Designing a minibinder against a tail assembly chaperone

How can a small protein cover oily side chains without stranding the charged ones beside them? The site on this tail assembly chaperone poses that problem, with phenylalanines and aliphatic residues lying among aspartates, lysines and an arginine.

Target, possibly one domain of the protein: MIKEKNFEAFGVKYRTKQFAAARGLELLSDEDVYPTDFLEKTEVLFEGAWLSLKDEENIDRAIRDEAKILAPRVVLDGILFVVHDFNFGFLKNWKGVKVPRKFLSEAKSVATDYADPIIAQLIQDDMASLKELEEYYSLEDAFKLFDILTAKGVNIAYQHEQAERESKANRR

Starting binder, 64 residues with three helices: MKKVDKKKFKEQFKFFEDNKDETFEESIKEFIEYLEERLEDEETEEIDKKSIKILLEVLKEIFE

The predicted pose of the binder on its target:
């Protein structure tokens, strides 16, 4: 589920929403992503109104140290750090389910051009809808769902392997 | 240059304390390293370098 938080930095109030899973993956993988694109879901309180930081004019107007000690660019670096950590910090220690090599397929697969493999796999296996991945699940949620799916696949492979061993033993 | 009141300035970092998990402290160390790299970068403007030095001093005092 997409989370929200309010925070205050250098005397200025902000509020931010996590990116949905699909958008978070785009931001991590696209070649044309600028640092300030990570502020697309972030707002700053300025003169009594919440201003979207998707608009670079609002970045220029409202991101500053209210005590005027830090340069605005350095304040921006701090805000980017907070927002980036809120969305992607979980990846730093992420340890997904490991797939034993004997279960890895060498067969070619077909994929769409427009969807990240994680998104496509979750939809194919009925773990989530495209709408949920675009509007409801955070990136962390998608990683958890994918990890659950991976564990299921490994467990099924072990069960199939055991059944084959038992079948062979019975025929001898 | 305006003298910095360290106690008042540290209070501006309370939002970092609200994210007290192992992942956040690792992220802070990376942010400190990033700021140090910017400080050594010849393309960084002098006004930014002054701010970076102040910010680094406070972050290191809080987290080191």
């Amino acid at each position: 589920m997409i989370k929200e938080k309010n925070f205050e930095a250098f005397g200025v109030k902000y509020r931010t929403k996590q990116f949905a899973a699909a958008r978070g993956l785009e931001l991590l993988s696209d070649e044309d992503v600028y640092p300030t694109d990570f502020l697309e879901k972030t707002e700053v309180l300025f003169e009594g109104a919440w201003l979207s930081l998707k608009d670079e004019e609002n970045i220029d107007r409202a991101i500053r140290d209210e005590a005027k000690i830090l340069a605005p660019r350095v304040v921006l670096d701090g805000i980017l750090f907070v927002v980036h950590d809120f969305n992607f910090g979980f990846l730093k220690n992420w340890k997904g389910v490991k797939v034993p090599r004997k279960f890895l397929s060498e067969a070619k697969s077909v994929a769409t051009d427009y969807a990240d493999p994680i998104i496509a796999q979750l939809i194919q296996d009925d773990m989530a809808s495209l709408k949920e991945l675009e509007e409801y699940y955070s990136l962390e949620d998608a990683f958890k769902l994918f990890d659950i799916l991976t564990a299921k696949g490994v467990n099924i492979a072990y069960q199939h392997e055991q059944a084959e061993r038992e079948s062979k033993a019975n025929r001898r | 240059m305006k003298k910095v009141d360290k106690k008042k300035f540290k209070e501006q970092f309370k939002f970092f304390e609200d994210n007290k998990d192992e992942t956040f402290e690792e992220s802070i160390k990376e942010f400190i390293e990033y700021l140090e790299e910017r400080l050594e970068d010849e393309e960084t403007e002098e006004i930014d370098k002054k701010s970076i030095k102040i910010l680094l001093e406070v972050l290191k005092e809080i987290f080191e």

Structures and outcomes alike are computed, not measured, and reflect a model's judgment of each interface. Each step changes the incumbent, the best binder so far, and is compared with it. The residues changed are always the binder's.

Step 1. What comes of leucine in place of Asn19 and phenylalanine in place of Ser51? Prediction: affinity falls steeply, and the model cannot place the binder reliably. Asn19 only grazes the target, but Ser51, in helix 3, nestles against target Leu70, Ala71 and Val74 and hydrogen-bonds to the Ala71 backbone. A phenyl ring cannot make that bond and may not fit, though the two changes are not separated.

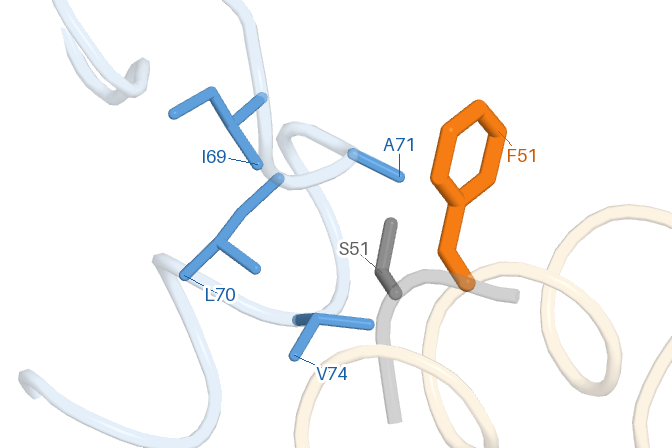
Phenylalanine in place of Ser51, overlaid on the earlier pose near target Ile69, Leu70, Ala71 and Val74, with the old side chain gray, the new one orange and target residues blue. These views use one predicted model apiece and draw its polar contacts as dashes; the discussion ignores those that don't recur across predictions.

Step 2. How does the binder fare with proline in place of Glu26 and lysine in place of Ile54? Prediction: it scores below the incumbent. In helix 3, Ile54 rests on target Ile69 and Leu70, while lysine keeps only Ile69 and brings a charge to an oily patch. Position 26 hardly meets the target either way, but proline could disturb helix 2.

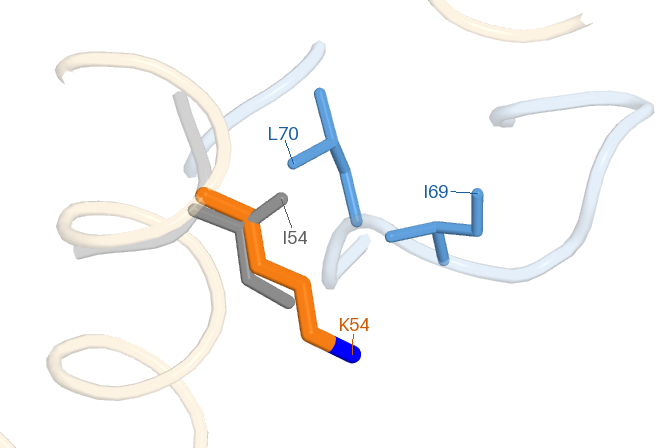
Lysine in place of Ile54, beside target Ile69 and Leu70.

Step 3. What about glutamate in place of Ile47? Prediction: affinity rises, and this becomes the incumbent. The isoleucine, in helix 3, only brushes target Ala71, whereas glutamate settles against it. Perhaps this edge suits a long side chain whose charged tip can stay in water.

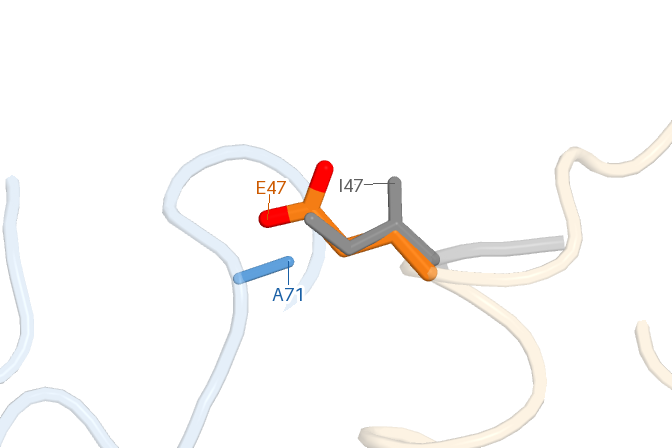
Glutamate in place of Ile47, beside target Ala71.

Step 4. What follows from arginine in place of Glu30 and valine in place of Ile54? Prediction: a large loss, with no dependable model of the complex. Glu30, in helix 2, forms a salt bridge with target Lys92, which arginine would be expected to repel. Valine offers less surface to target Ile69 and Leu70. Either could matter.

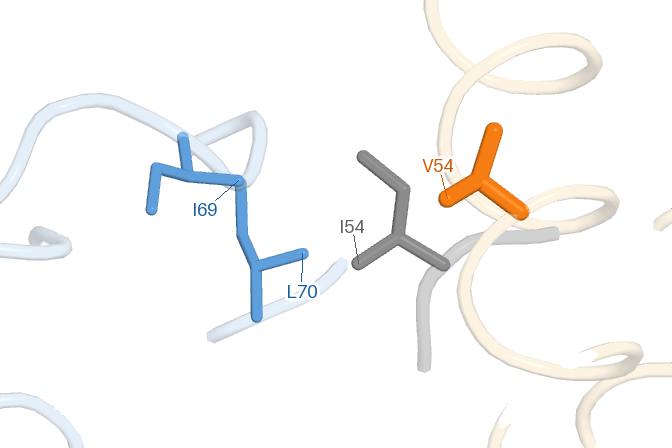
Valine in place of Ile54, overlaid on the earlier pose near target Ile69 and Leu70.

Step 5. What is the effect of leucine in place of Arg38? Prediction: a weaker binder. This helix 2 arginine pairs with target Asp77 but also lies near the like-charged target Arg73. Leucine scarcely reaches either, and helix 3 loses contacts with target Ala71 and Val74. The salt bridge seems worth the nearby repulsion.

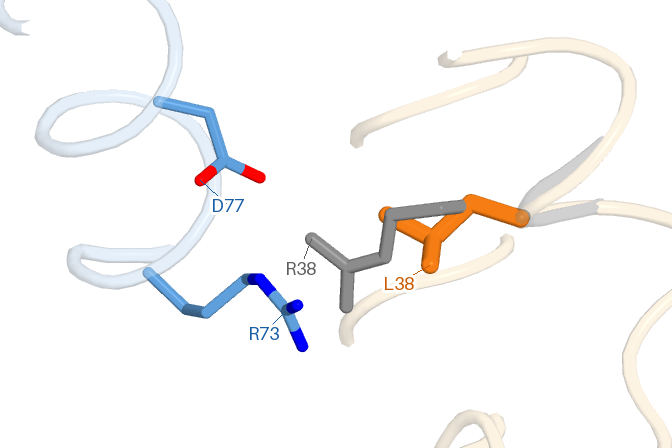
Leucine in place of Arg38, beside target Arg73 and Asp77.

Step 6. How do tryptophan in place of Phe13 and glutamate in place of Ser27 perform? Prediction: affinity is lower. Either ring at position 13 lies against target Phe10. In helix 2, however, the serine's hydrogen bond to target Asp85 gives way to two negative charges close together. That is the likelier cause, though it is not isolated.

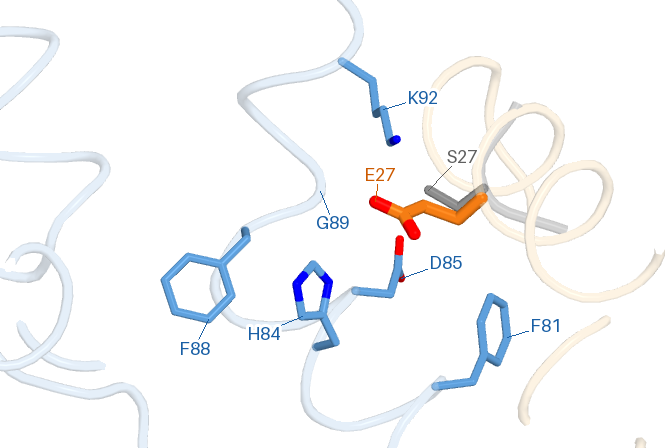
Glutamate in place of Ser27, among target residues including Phe81, Asp85 and Lys92.

Step 7. What happens with asparagine in place of Glu11, aspartate in place of Glu22, isoleucine in place of Thr23 and aspartate in place of Glu43? Prediction: the variant scores above the incumbent and replaces it. Loop residue 23 moves from target Lys92 and Asn93 to Phe81, a natural partner for isoleucine. Binder Phe24 leaves that ring and gains a backbone hydrogen bond to target Asp85. The other three positions make little or no contact, but no single change can be credited.

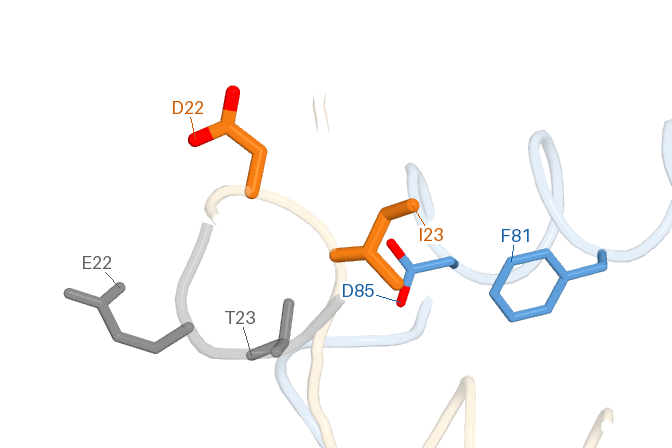
Isoleucine in place of Thr23 and aspartate in place of Glu22, near target Phe81 and Asp85, with the old binder overlaid on the new pose.

Step 8. What comes of phenylalanine in place of Gln12 and isoleucine in place of Glu47? Prediction: affinity drops sharply. The new helix 1 ring touches target Phe10 and Leu70, but the backbone hydrogen bond from position 12 to Phe10 disappears, and binder Phe16 leaves target Phe81. Isoleucine also loosens the contact with target Ala71, undoing step 3, so both changes may contribute.

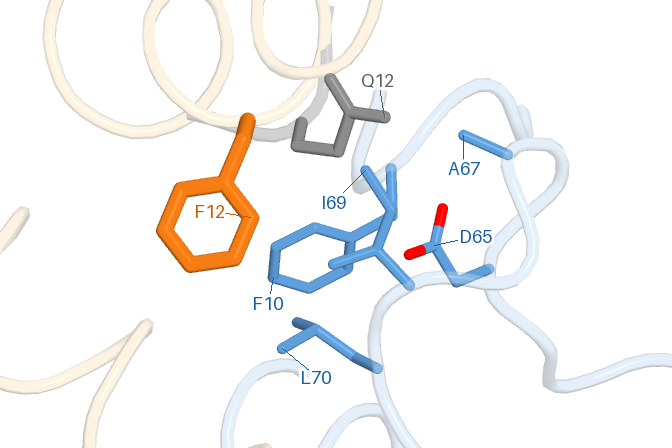
Phenylalanine in place of Gln12, near target Phe10, Asp65, Ala67, Ile69 and Leu70.

Step 9. What does asparagine in place of Asp5 do? Prediction: affinity is essentially unchanged, and the incumbent stays. Neither residue holds a steady contact from this loop, so its charge seems to matter little.

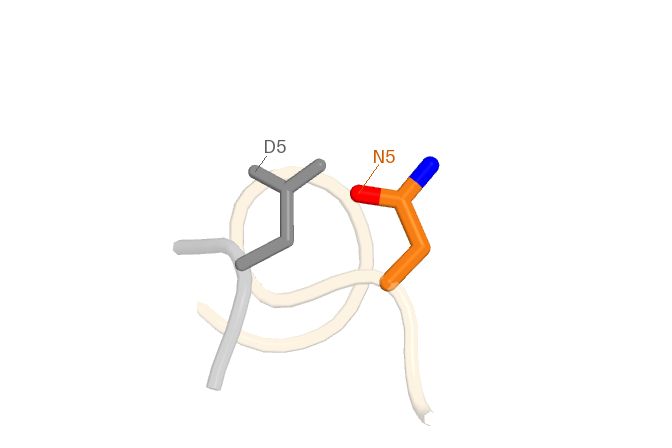
Asparagine in place of Asp5, with the old binder overlaid on the new pose and no target residue close enough to draw.

Step 10. What about phenylalanine in place of Gln12, glutamate in place of Asp18, proline in place of Phe24 and alanine in place of Ser51? Prediction: a far weaker binder, whose position is uncertain. Asp18 has no steady contact. Proline removes both the backbone NH and the ring from position 24, which engages target Asp85, Gly89 and Phe90. Alanine lacks the hydroxyl that can bond to target Ala71, and the change at 12 repeats one from step 8. The blame cannot be divided.

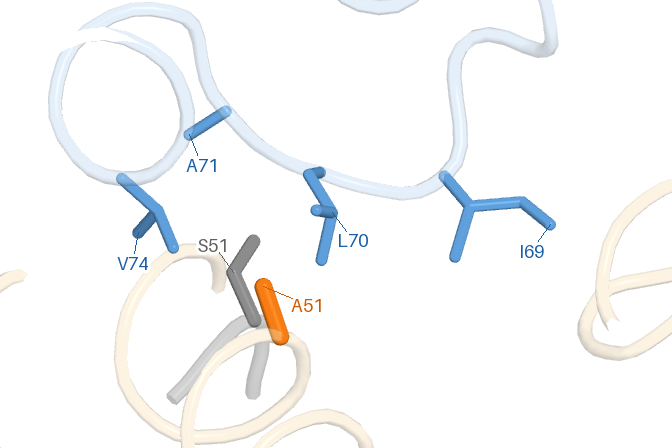
Alanine in place of Ser51, near target Ile69, Leu70, Ala71 and Val74.

Step 11. How does proline in place of Phe13 fare? Prediction: a large loss. Both residues only graze target Phe10, so the contacts do not explain it. Proline may distort helix 1, which presents several interface side chains.

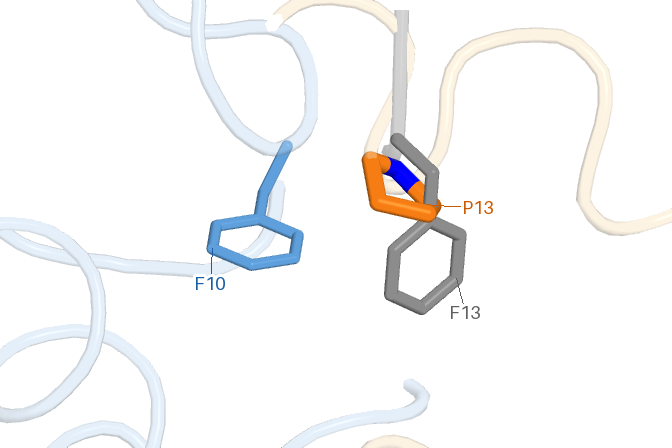
Proline in place of Phe13, beside target Phe10.

Step 12. What follows from histidine in place of Asn11, glutamate in place of Asp22, lysine in place of Glu30 and glutamine in place of Phe31? Prediction: the variant scores far below the incumbent, with no convincing docked arrangement. Positions 11 and 22 are peripheral. In helix 2, lysine reverses the charge facing target Lys92, and glutamine removes a ring lying across target Asp77, Gly78 and Phe81. These two are plausible causes, neither tested alone.

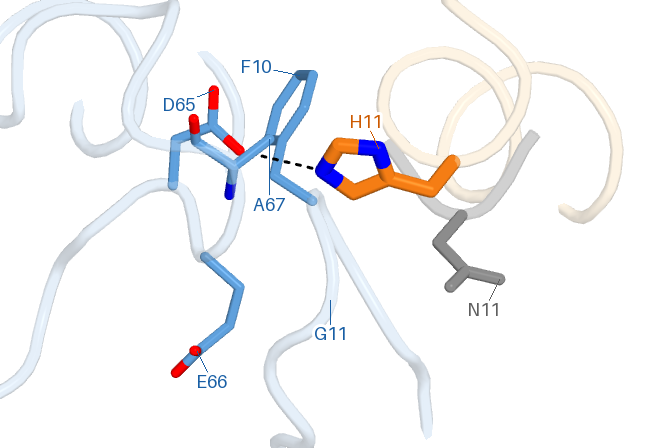
Histidine in place of Asn11, near target residues including Phe10, Gly11 and Asp65.

Step 13. What is the effect of glutamate in place of Lys50 and tyrosine in place of Phe63? Prediction: affinity is higher, making this the incumbent. Neither helix 3 position touches the target steadily, before or after, and binder Phe15 loses contact with target Phe7. The contacts leave the gain unexplained.

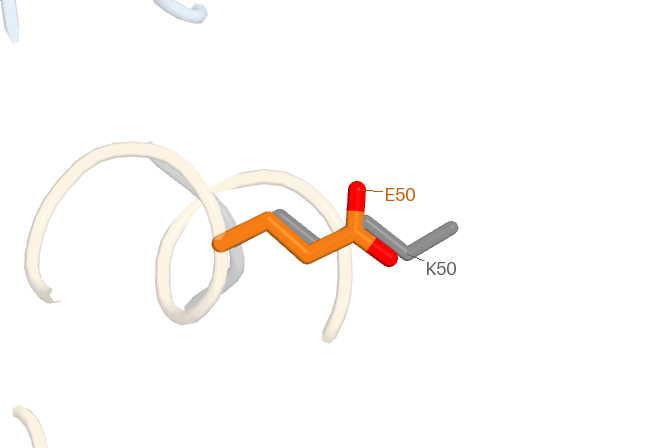
Glutamate in place of Lys50, with no target residue close enough to draw.

Step 14. How do glutamine in place of Phe16 and valine in place of Ile54 perform? Prediction: affinity falls a long way. Phe16, in helix 1, rests on target Phe81, while glutamine merely skims target Lys5. The binder shifts, and its Gln12 loses a hydrogen bond to target Asp65. Valine still reaches target Leu70, which points toward the missing ring, although valine also features in the large loss of step 4.

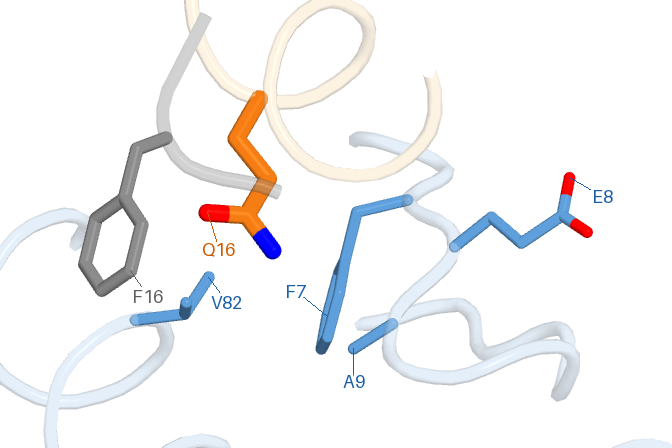
Glutamine in place of Phe16, near target Phe7, Glu8, Ala9 and Val82, with the old binder overlaid on the new pose.

Step 15. What does asparagine in place of Asp5 do in the present incumbent? Prediction: no appreciable difference, and the change is not kept. The loop position again has no steady target partner.

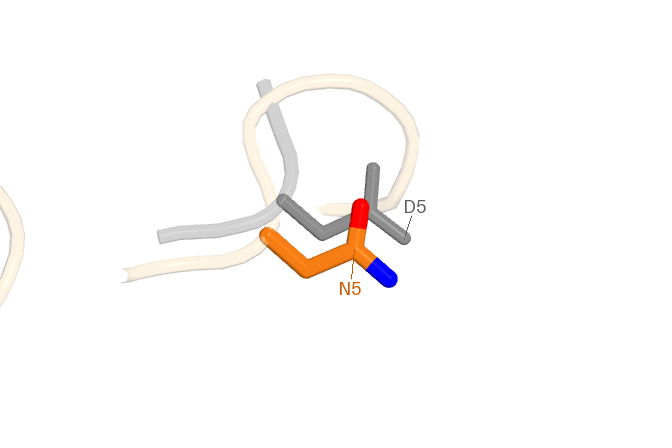
Asparagine in place of Asp5, with no target residue near enough to show.

Step 16. What happens with serine in place of Phe9? Prediction: a much weaker binder. The helix 1 ring covers target Ile69, while serine holds no steady contact. Binder Gln12 and Phe15 also lose some of their packing, suggesting that Phe9 helps seat the whole helix.

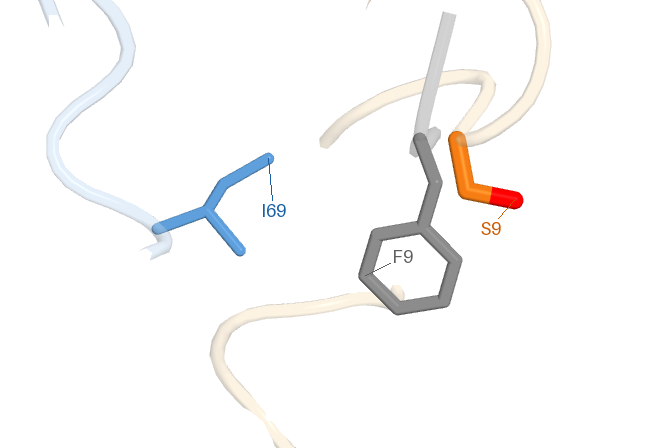
Serine in place of Phe9, beside target Ile69.

Step 17. What comes of tyrosine in place of Phe15? Prediction: affinity is far lower. This helix 1 phenylalanine fits among target Ala9, Phe10, Gly78 and Val82. Tyrosine keeps only Val82 of these, instead meeting target Phe7 and hydrogen-bonding to target Lys5, while binder Gln12 loses its bond to target Asp65. The hydroxyl probably draws the ring out of a snug, nonpolar niche.

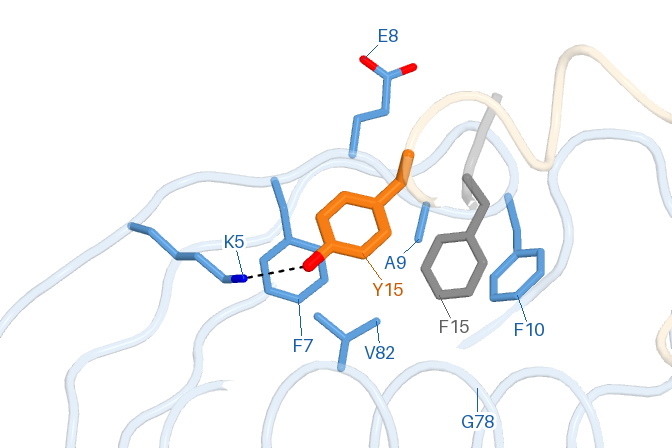
Tyrosine in place of Phe15, among target residues including Lys5, Phe7, Ala9, Phe10, Gly78 and Val82.

The best design overall is that of step 13, which also carries the changes from steps 3 and 7. Its predicted affinity is far higher than the starting binder's, and its interface is modelled with confidence.

Final binder: MKKVDKKKFKNQFKFFEDNKDDIFEESIKEFIEYLEERLEDEDTEEEDKESIKILLEVLKEIYE

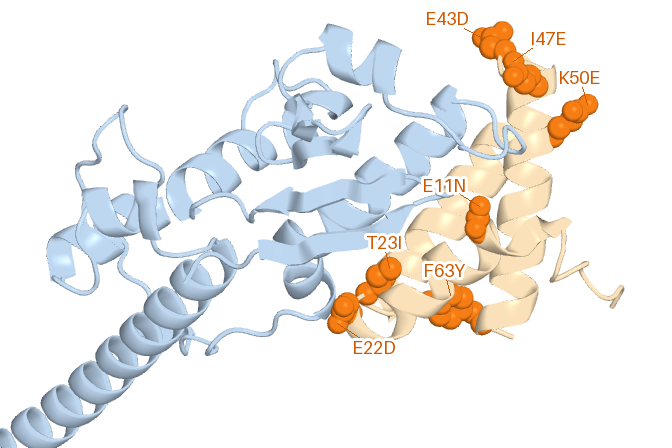
The final complex, with the target pale blue, the binder pale orange and side chains that differ from the start as orange spheres.

What does this target want from a binder? The predictions favor phenylalanine at binder position 9, over target Ile69, and at 15, between target Phe10 and Val82; single changes support both. With less certainty, since these were changed in combination, they favor phenylalanines at 16 and 31 and isoleucine at 23 around target Phe81, phenylalanine at 24 by target Gly89 and Phe90, and isoleucine at 54 on target Leu70.

Among polar residues, single changes favor Arg38 opposite target Asp77 and Glu47 beside target Ala71. Combined changes suggest keeping Glu30 opposite target Lys92, Gln12 by target Phe10 and Asp65, and small hydrogen-bonding serines at 27 and 51, facing target Asp85 and the Ala71 backbone.

The predictions argue against proline within helix 1, shrinking the contact rings or making them polar, and probably against an acid facing target Asp85 or a base facing target Lys92. Extra oily surface or a new hydrogen bond does not guarantee a predicted gain when it displaces an existing fit.